Biochemist: The feature that stands out at this site is an aspartate on the target, an acidic side chain in a loop just after a helix, with several polar binder residues gathered around it. The target is the NTP pyrophosphohydrolase MazG-like domain-containing protein from Archaeoglobi, and the binder is a nanobody.
The target sequence is: MELKDFQKIFREKYYETDSRSGPLFLLAVLFEEVGELAEAVRKNQNVEEELADVLFMVISIANLYDVDLERKLIEKYVRGDPSPRWDLPDL
The starting nanobody, our first template, is: DVQLQESGGGLVQAGGSLRLSCAASGSLDDFVQVGWWRQAPGKEREFVARISNSGNILLADSVKGRFTISIDSAENTLALQMNRLKPEDTAVYYCFAMNGVNYWGQGTQVTVSS

Structure prediction before any mutation:
Amino acid sequence: MELKDFQKIFREKYYETDSRSGPLFLLAVLFEEVGELAEAVRKNQNVEEELADVLFMVISIANLYDVDLERKLIEKYVRGDPSPRWDLPDL
Amino acid sequence: DVQLQESGGGLVQAGGSLRLSCAASGSLDDFVQVGWWRQAPGKEREFVARISNSGNILLADSVKGRFTISIDSAENTLALQMNRLKPEDTAVYYCFAMNGVNYWGQGTQVTVSS
């Protein structure tokens, strides 16, 4: 099953509900899921489930914006390399 | 601050056709999606059709093969061509646009008599 297949399935199941809620609401839900993932990482517990939830929300937002995620990932990270331009803070 | 105004609603016999139009105060090309939703009496507002800024069209299963959505960029209007109308298509039809937030028109009544 490819990334585009997940986009299609989630569009069929959730697009109407997600469209009604709108992009800002979905973004707020994504923030909550990222917080749950951060807790999962800190506790070394349930990381698998929280990663799936975060990815699900990213895919749902992509469907609202009609973004082809697989194409963009290939363009940016497989055929391109943005890492030389990253200005990451020291931790 | 974005205004959407529907027109073209009315009464039509089953099997007939109607064409809805939506005029926008801003350029339709500036939205991620523009489209149509509908609300039948006693029901939730439901998705009908949209066209994205990539030009991709999505139609609800209940209207596939009968409804066509299009944008006239020169006239800055969104259209919904509704063919082979059924009584279950009776609803208030809302123009819809999205650009981070959702914008709705005031609605136009479509009534399909048997």
């Amino acid at each position: 099953m490819e990334l585009k297949d997940f986009q299609k399935i989630f569009r069929e199941k959730y697009y109407e509900t997600d469209s009604r809620s709108g992009p800002l609401f979905l973004l707020a839900v994504l923030f909550e899921e990222v917080g749950e993932l951060a807790e999962a990482v800190r506790k070394n517990q349930n990381v698998e489930e929280e990663l799936a939830d975060v990815l699900f929300m990213v895919i749902s937002i992509a469907n609202l914006y009609d973004v082809d995620l697989e194409r963009k990932l290939i363009e940016k990270y497989v055929r391109g390399d943005p890492s030389p331009r990253w200005d990451l803070p020291d931790l | 601050d974005v205004q959407l105004q529907e027109s073209g609603g009315g009464l039509v016999q089953a099997g007939g056709s109607l064409r809805l139009s939506c005029a926008a105060s801003g350029s339709l090309d500036d939205f991620v999606q523009v489209g149509w939703w509908r609300q039948a009496p006693g029901k939730e507002r439901e998705f009908v059709a949209r066209i994205s800024n990539s030009g991709n069209i999505l139609l609800a299963d209940s209207v596939k093969g009968r409804f066509t959505i299009s944008i006239d960029s020169a006239e800055n209007t969104l259209a919904l061509q509704m063919n082979r109308l059924k009584p279950e298509d009776t609803a208030v039809y809302y123009c819809f646009a999205m650009n981070g937030v959702n914008y709705w028109g005031q609605g136009t009544q479509v009534t399909v008599s048997s």
Which contacts does it begin with?

Structural biologist: That aspartate is target D66. In the starting model the binder's R50 forms a salt bridge with it, and S52 and N56 hydrogen-bond to it, all three from CDR2. R50 also hydrogen-bonds to target Y15, as does Q33 in CDR1, whose side chain reaches the backbone of target L64 too. Binder V32 packs against target Y65, and L58 against target R11 and Y15. In CDR3, M98 sits on target P23 and L64, while the N102 side chain hydrogen-bonds to the backbone of target S19. Framework residues W37, R45 and F47 cover target Y15, E16, S19 and R20. Numbering simply runs along each chain, so it isn't a standard antibody scheme. Every structure and every binding outcome we discuss is a computer prediction, with no laboratory measurement behind it.

Biochemist: Take two CDR2 substitutions together, S52→Y and S54→Y. Is that variant a better binder than the template?

Structural biologist: No, it's predicted to be a much poorer binder, so the template stays. S52 hydrogen-bonds to target D66 and S54 only grazes it. With both tyrosines in, the model no longer settles on a trustworthy placement, so there are no new contacts to read. Two bulky aromatic rings replacing two small side chains may simply be too much here, though the pair can't tell us which one matters more.

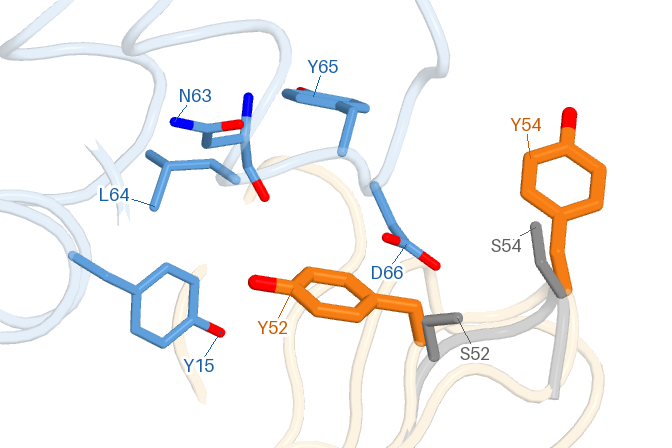
Close-up of S52→Y and S54→Y laid onto the earlier design's pose, with the old side chains gray, the new ones orange, and target residues Y15, N63, L64, Y65 and D66 blue. Throughout, dashed lines are the polar contacts of just the one model drawn; the text follows the consensus of the predictions, so the two can differ.

Biochemist: Say I introduce Q33→M in CDR1 and N56→R in CDR2. What happens to binding?

Structural biologist: Predicted binding decreases, and the template is kept. R56 does well locally: it forms a salt bridge with target D66 and hydrogen-bonds to its backbone. M33, however, makes only glancing contact where Q33 had hydrogen bonds to target Y15 and the L64 backbone, and R50 also loses its hydrogen bond to Y15. The likely cost is methionine's nonpolar side chain, which can't replace glutamine's hydrogen bonds.

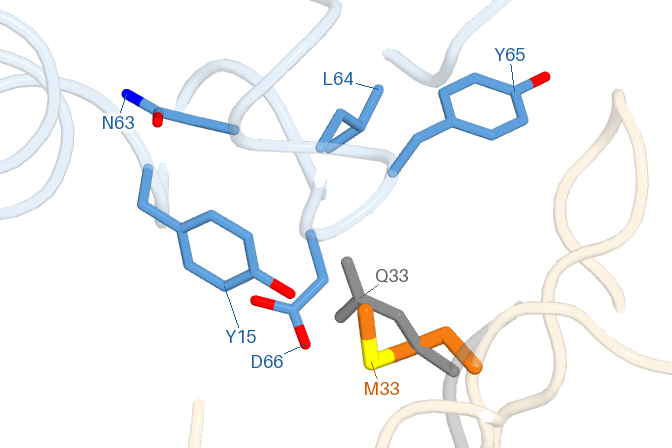
Close-up of Q33→M, with target residues Y15, N63, L64, Y65 and D66.

Biochemist: Is the binder a worse one after V32→I in CDR1 and R50→A in CDR2 than the template is?

Structural biologist: Yes, it's predicted to bind worse, so neither substitution is carried forward. I32 still packs on target Y65, much as V32 did. A50 just brushes target Y15, and the salt bridge to D66 and the hydrogen bond to Y15 are both gone. Alanine has no charge to offer the aspartate, which probably accounts for much of the loss, although the two changes weren't separated.

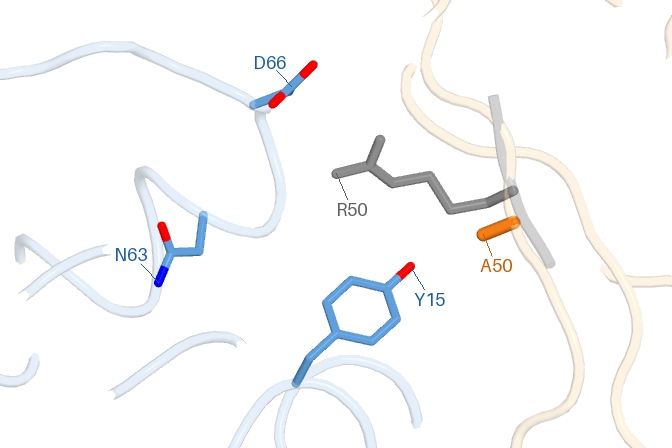
Close-up of R50→A, with target residues Y15, N63 and D66.

Biochemist: Your verdict on S52→N in CDR2 with G100→R in CDR3: a help, a hindrance, or neither?

Structural biologist: A hindrance, and a large one by prediction; the template is unchanged. S52 holds target D66, while G100 lies lightly against target P23, L24 and Y65. The modelled variant has no dependable pose, so the fate of those contacts is unknown. One plausible problem is a long, charged arginine arriving where glycine had no side chain at all, but N52 could be equally to blame.

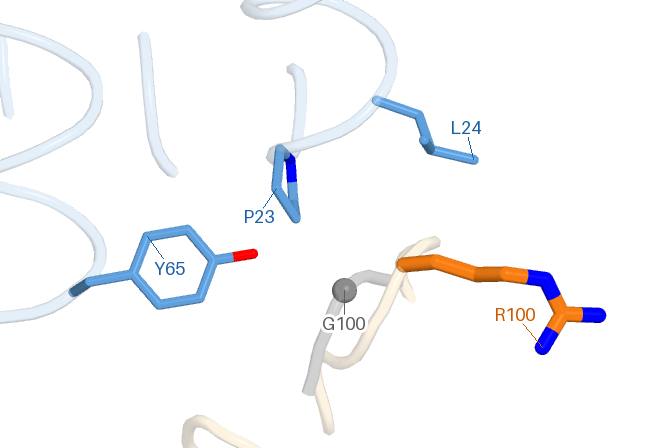
Close-up of G100→R, with target residues P23, L24 and Y65.

Biochemist: Now R50→N in CDR2 and F96→L in CDR3. Is this variant the better binder?

Structural biologist: No, it's the poorer binder in the prediction, and the template stands. N50 keeps the hydrogen bond to target Y15 but loses the salt bridge to D66, as expected when a neutral side chain replaces a positive one. Nearby, L58 no longer packs on target R11. F96 had only a faint touch on target S19, and L96 has no lasting contact, so its share in the result is unclear.

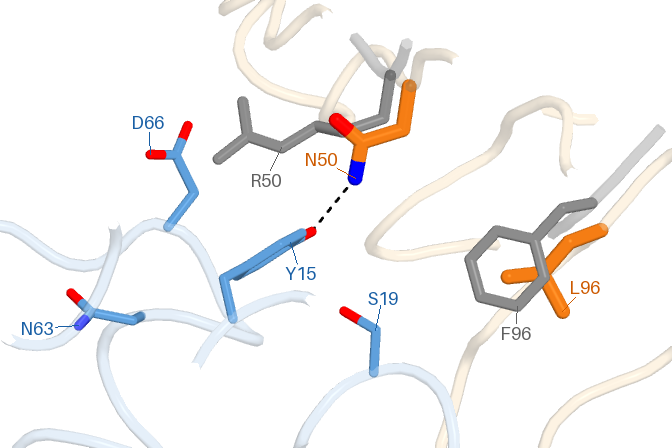
Close-up of R50→N and F96→L, with target residues Y15, S19, N63 and D66.

Biochemist: A single substitution next, N102→T in CDR3. What happens to binding?

Structural biologist: It's predicted to decrease sharply, and N102 stays in the template. That asparagine's side chain hydrogen-bonds to the backbone of target S19. With threonine, the predicted complex becomes too uncertain to interpret. Threonine is also polar but shorter, so it may not reach the same partner; the model doesn't show this directly.

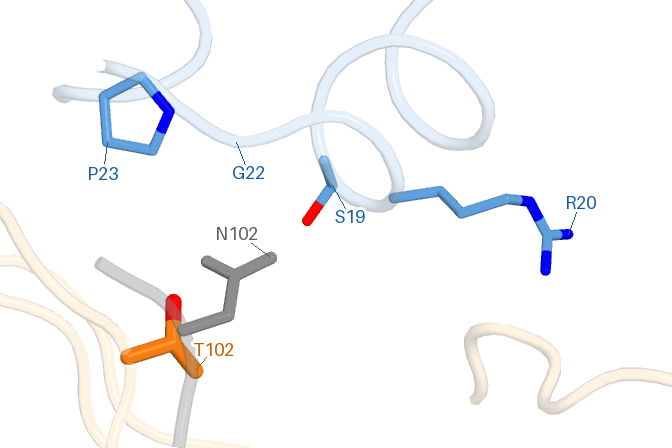
Close-up of N102→T, with target residues S19, R20, G22 and P23.

Biochemist: Does Q33→L in CDR1, together with G100→V in CDR3, make a worse binder than the template?

Structural biologist: Yes, far worse as predicted, so both positions revert. Q33 contributes hydrogen bonds to target Y15 and to the L64 backbone, and G100 adds a light touch near target L24. The variant's pose can't be trusted, so no replacement contacts can be named. Leucine can't make glutamine's side-chain hydrogen bonds, which is a reasonable suspicion, but V100 came in at the same time.

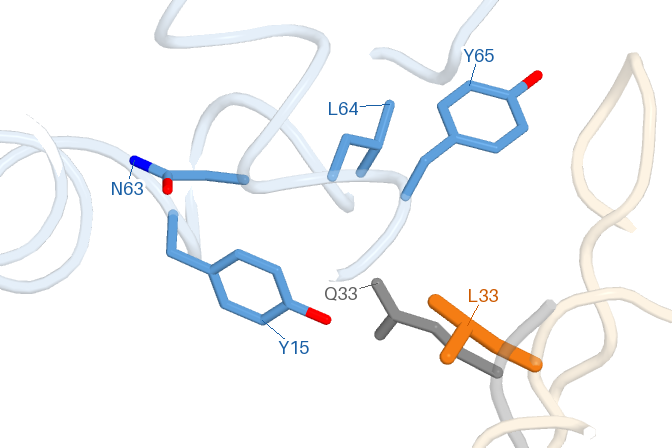
Close-up of Q33→L, with target residues Y15, N63, L64 and Y65.

Biochemist: What about S52→K in CDR2, on its own: a help, a hindrance, or neither? It puts a positive charge close to an acidic residue.

Structural biologist: A serious hindrance, according to the prediction, and S52 is retained. The serine hydrogen-bonds to target D66 and packs against it. Lysine has the complementary charge, yet the model finds no reliable arrangement for the complex. Opposite charge evidently isn't sufficient at this position; lysine's greater length may be the difficulty.

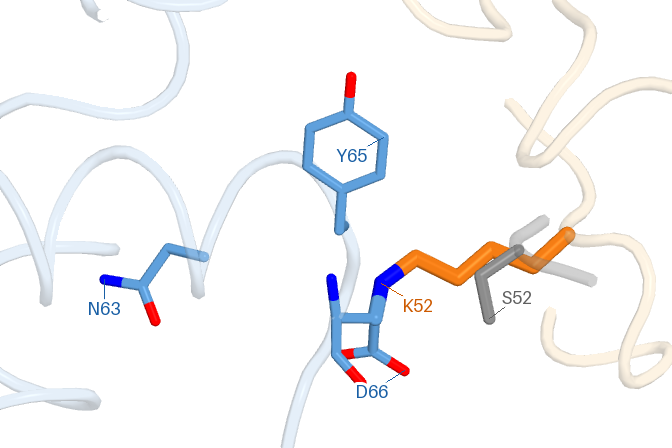
Close-up of S52→K, with target residues N63, Y65 and D66.

Biochemist: F96→D in CDR3, also alone. Is it a better binder than the template?

Structural biologist: No, it's a poorer one by prediction, and F96 remains. The phenylalanine merely skims target S19, and D96 has no stable contact with the target. Elsewhere, Q33 loses its hydrogen bond to the backbone of target L64. Swapping a large aromatic for a small charged group could disturb the loop, but these contacts give only a partial explanation.

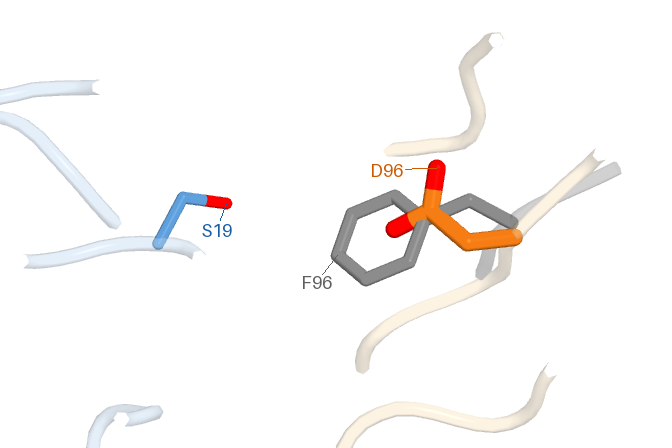
Close-up of F96→D, with target residue S19.

Biochemist: If N56→L goes into CDR2, what happens to binding?

Structural biologist: Predicted binding falls a long way, so the template keeps its asparagine. N56 both hydrogen-bonds to target D66 and packs on it. The leucine variant has no pose firm enough to read. A nonpolar side chain can't hydrogen-bond to the aspartate, and that mismatch is the likeliest reason.

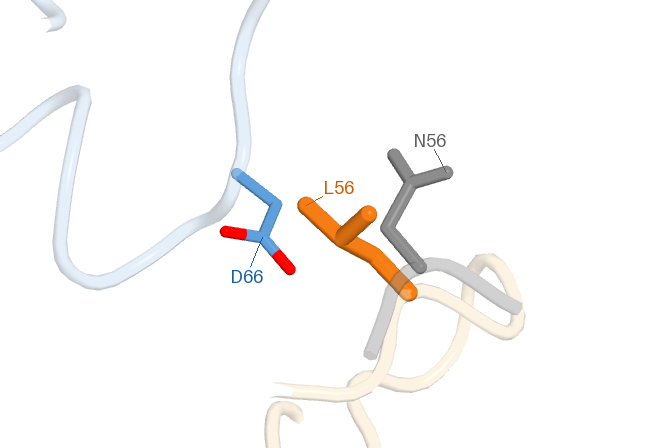
Close-up of N56→L, with target residue D66.

Biochemist: Is the binder worse than the template after L58→G in CDR2 and F96→L in CDR3?

Structural biologist: Yes, it's predicted to bind worse, and neither change is kept. L58 packs on target R11 and Y15; G58, with no side chain, leaves that surface uncovered. L96 makes no steady contact either. S54 picks up a hydrogen bond to target D66, but R50 loses its salt bridge there. The missing leucine is a sensible suspect, with L96's part unresolved.

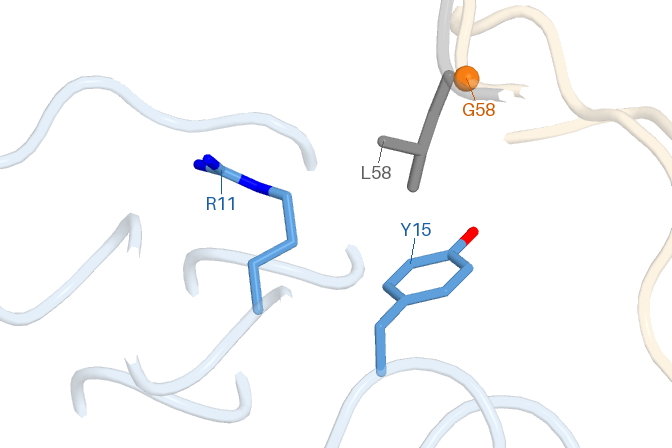
Close-up of L58→G, with target residues R11 and Y15.

Biochemist: And S54→R in CDR2 with G100→A in CDR3: a help, a hindrance, or neither?

Structural biologist: A help, by prediction, so R54 and A100 both enter the template. S54 hardly met target D66, whereas R54 packs on it and hydrogen-bonds to the backbones of target Y65 and D66. Its drawback is lying near target R71, which is also positive. A100 now packs on target L24, where glycine had little to offer. A positive side chain beside D66 and a small nonpolar one beside L24 both make chemical sense, but the gain can't be divided between them.

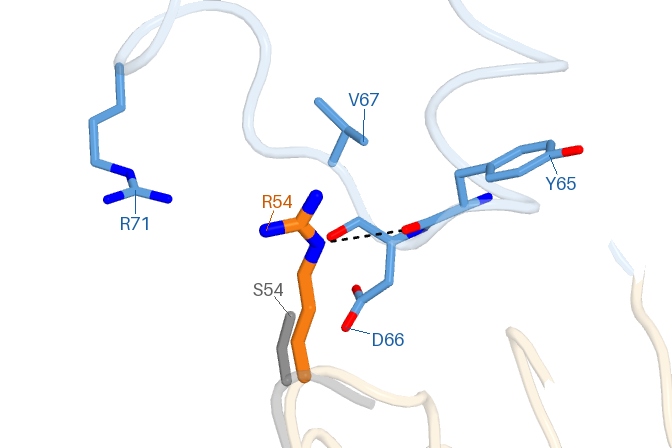
Close-up of S54→R, with target residues Y65, D66, V67 and R71.

Biochemist: Starting from that new template, is the variant with V32→T in CDR1 and F96→W in CDR3 a better binder?

Structural biologist: No, the two are predicted to be on par, so the template doesn't change. T32 still packs on target Y65, as V32 did. W96 gains packing on target S19, but M98 gives up its own packing on that same residue. The larger aromatic surface seems to be offset by that loss.

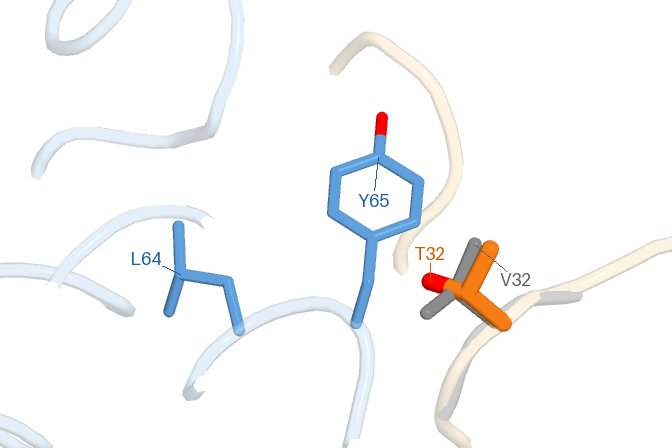
Close-up of V32→T, with target residues L64 and Y65.

Biochemist: Suppose R50→W and N56→H go into CDR2 together. What happens to binding?

Structural biologist: It's predicted to decrease strongly, and R50 and N56 stay. Between them they supply a salt bridge and a hydrogen bond to target D66, plus R50's hydrogen bond to target Y15. The variant gives no pose worth interpreting. Tryptophan lacks the positive charge that pairs with D66, a probable weakness, though H56 may contribute.

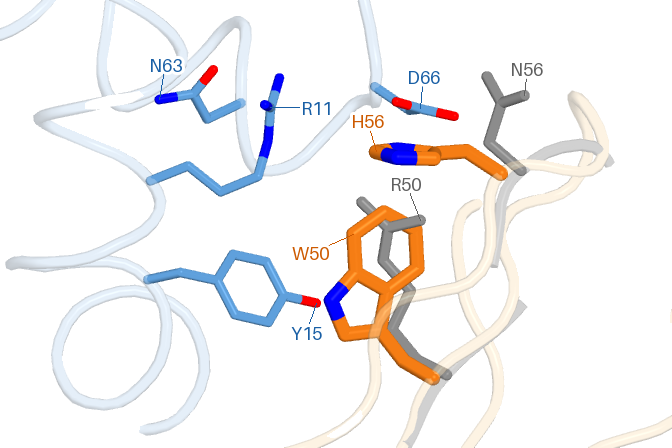
Close-up of R50→W and N56→H, with target residues R11, Y15, N63 and D66.

Biochemist: Is Q33→N in CDR1, by itself, a worse binder than the template?

Structural biologist: No, it's predicted to bind better, and N33 joins R54 and A100 in the template. The contacts would hardly have suggested it. N33 keeps the hydrogen bond to the backbone of target L64 but gives up both the hydrogen bond to target Y15 and the packing on it. R54 is also no longer listed close to target R71, so eased repulsion between like charges may help. That is a tentative explanation.

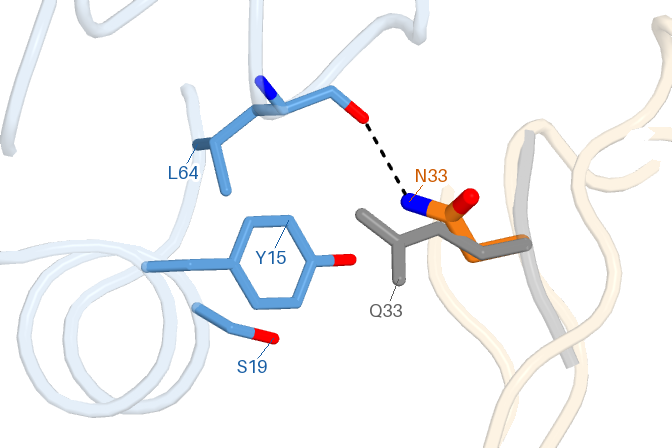
Close-up of Q33→N, with target residues Y15, S19 and L64.

Biochemist: N102→T comes up again, now in this improved template. A help, a hindrance, or neither?

Structural biologist: A hindrance, as predicted, so N102 is kept. In this template its side chain hydrogen-bonds to the backbones of target S19 and R20. T102 holds no steady contact, and the losses spread: M98 no longer packs on target S19, nor A100 on target L24. Here the pose is readable, and it suggests that threonine, polar but shorter, can't take over asparagine's role.

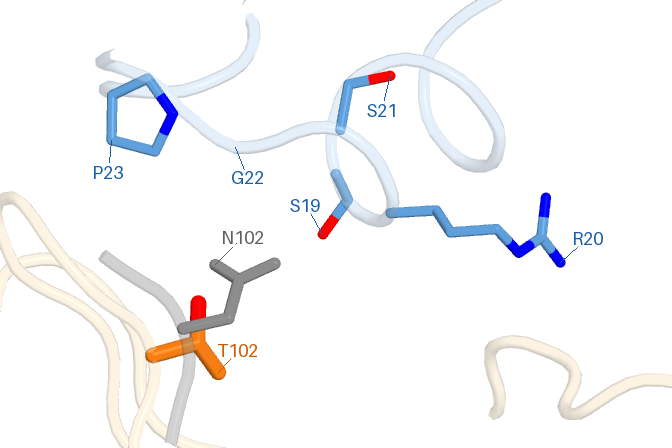
Close-up of N102→T, with target residues S19, R20, S21, G22 and P23.

Biochemist: Next, V32→A in CDR1 with V101→F in CDR3. Is this the better binder?

Structural biologist: Yes, it's the better binder in the prediction, and both substitutions are carried forward. A32 still packs on target Y65 despite being smaller. V101 only just met target L24, while F101 packs against it, and M98 trades its packing on target S19 for packing on Y65. Phenylalanine's larger nonpolar surface is a likely contributor, but the paired change doesn't prove it.

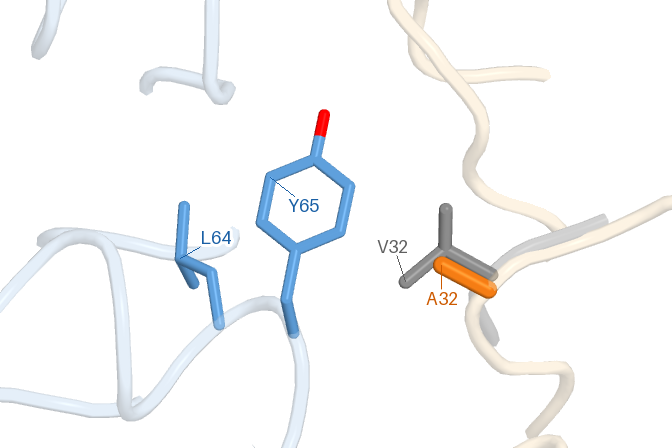
Close-up of V32→A, with target residues L64 and Y65.

Biochemist: With those in place, what does S52→M in CDR2 do to binding?

Structural biologist: Predicted binding drops steeply, and S52 stays. M52 does find contacts, packing on target Y65 and D66, and F47 gains a hydrogen bond from its backbone to target E16. But the serine's hydrogen bond to D66 is gone, N33 loses the L64 backbone, and R54 loses its hydrogen bond and packing at D66. A nonpolar side chain appears to be a poor exchange for a small polar one beside this acid.

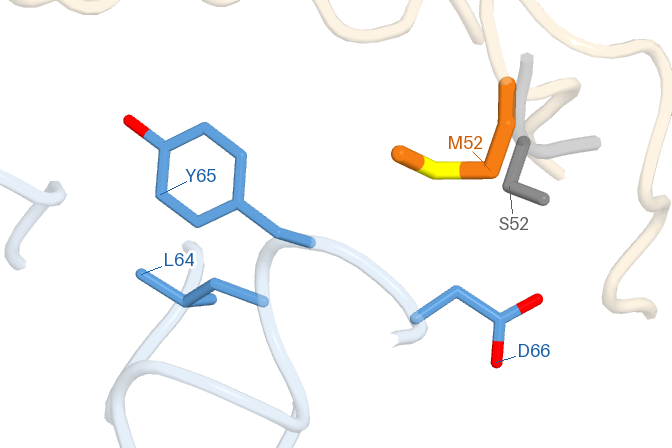
Close-up of S52→M, with target residues L64, Y65 and D66.

Biochemist: Which design is the overall best, then?

Structural biologist: The template that S52→M was compared with. It differs from the start by V32→A, Q33→N, S54→R, G100→A and V101→F, and it's predicted to bind far better than the starting nanobody, with a confidently modelled interface.
The final sequence is: DVQLQESGGGLVQAGGSLRLSCAASGSLDDFANVGWWRQAPGKEREFVARISNRGNILLADSVKGRFTISIDSAENTLALQMNRLKPEDTAVYYCFAMNAFNYWGQGTQVTVSS

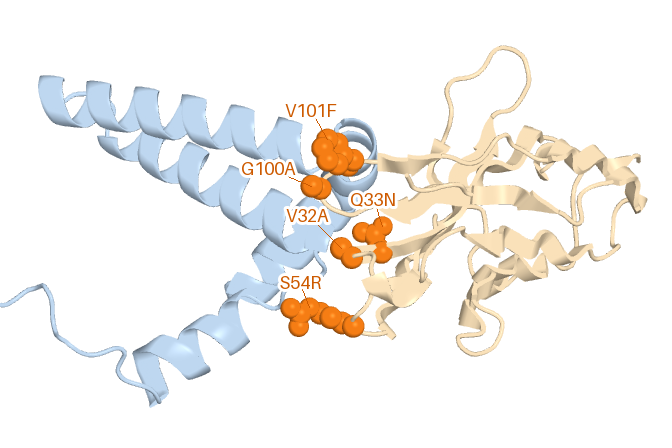
The whole final complex, with the target pale blue, the binder pale orange, and the side chains that differ from the start shown as orange spheres.

Biochemist: So what does this target want from a binder?

Structural biologist: The predictions favor a polar, partly positive CDR2 around target D66. Position 50 favors arginine: alanine, asparagine and tryptophan all came with lower predicted binding, though always beside a second change. Position 52 favors a small serine; lysine and methionine each failed alone, and tyrosine and asparagine failed in pairs. Position 56 favors asparagine, since leucine alone was strongly unfavorable, while arginine and histidine were tried only in losing pairs. Arginine at 54 looks useful, but it arrived with A100.

Biochemist: And away from that aspartate?

Structural biologist: Position 33 favors a side chain that can hydrogen-bond to the L64 backbone. Asparagine beat glutamine in a clean comparison, and the nonpolar choices, methionine and leucine, appeared only in losing pairs. Position 102 favors asparagine, as threonine lost in two different templates. Near target L24, the predictions lean toward a small alanine at 100 and a phenylalanine at 101, both from winning pairs; arginine and valine at 100 were in losing ones. Leucine at 58 seems worth keeping over target R11 and Y15, on the evidence of one paired change. Position 32 looks tolerant, because every residue tried there still packed on target Y65. At 96, avoid aspartate; tryptophan brought no net gain in its pair. W37, R45 and F47 also line the interface, but they were never varied, so their importance is untested.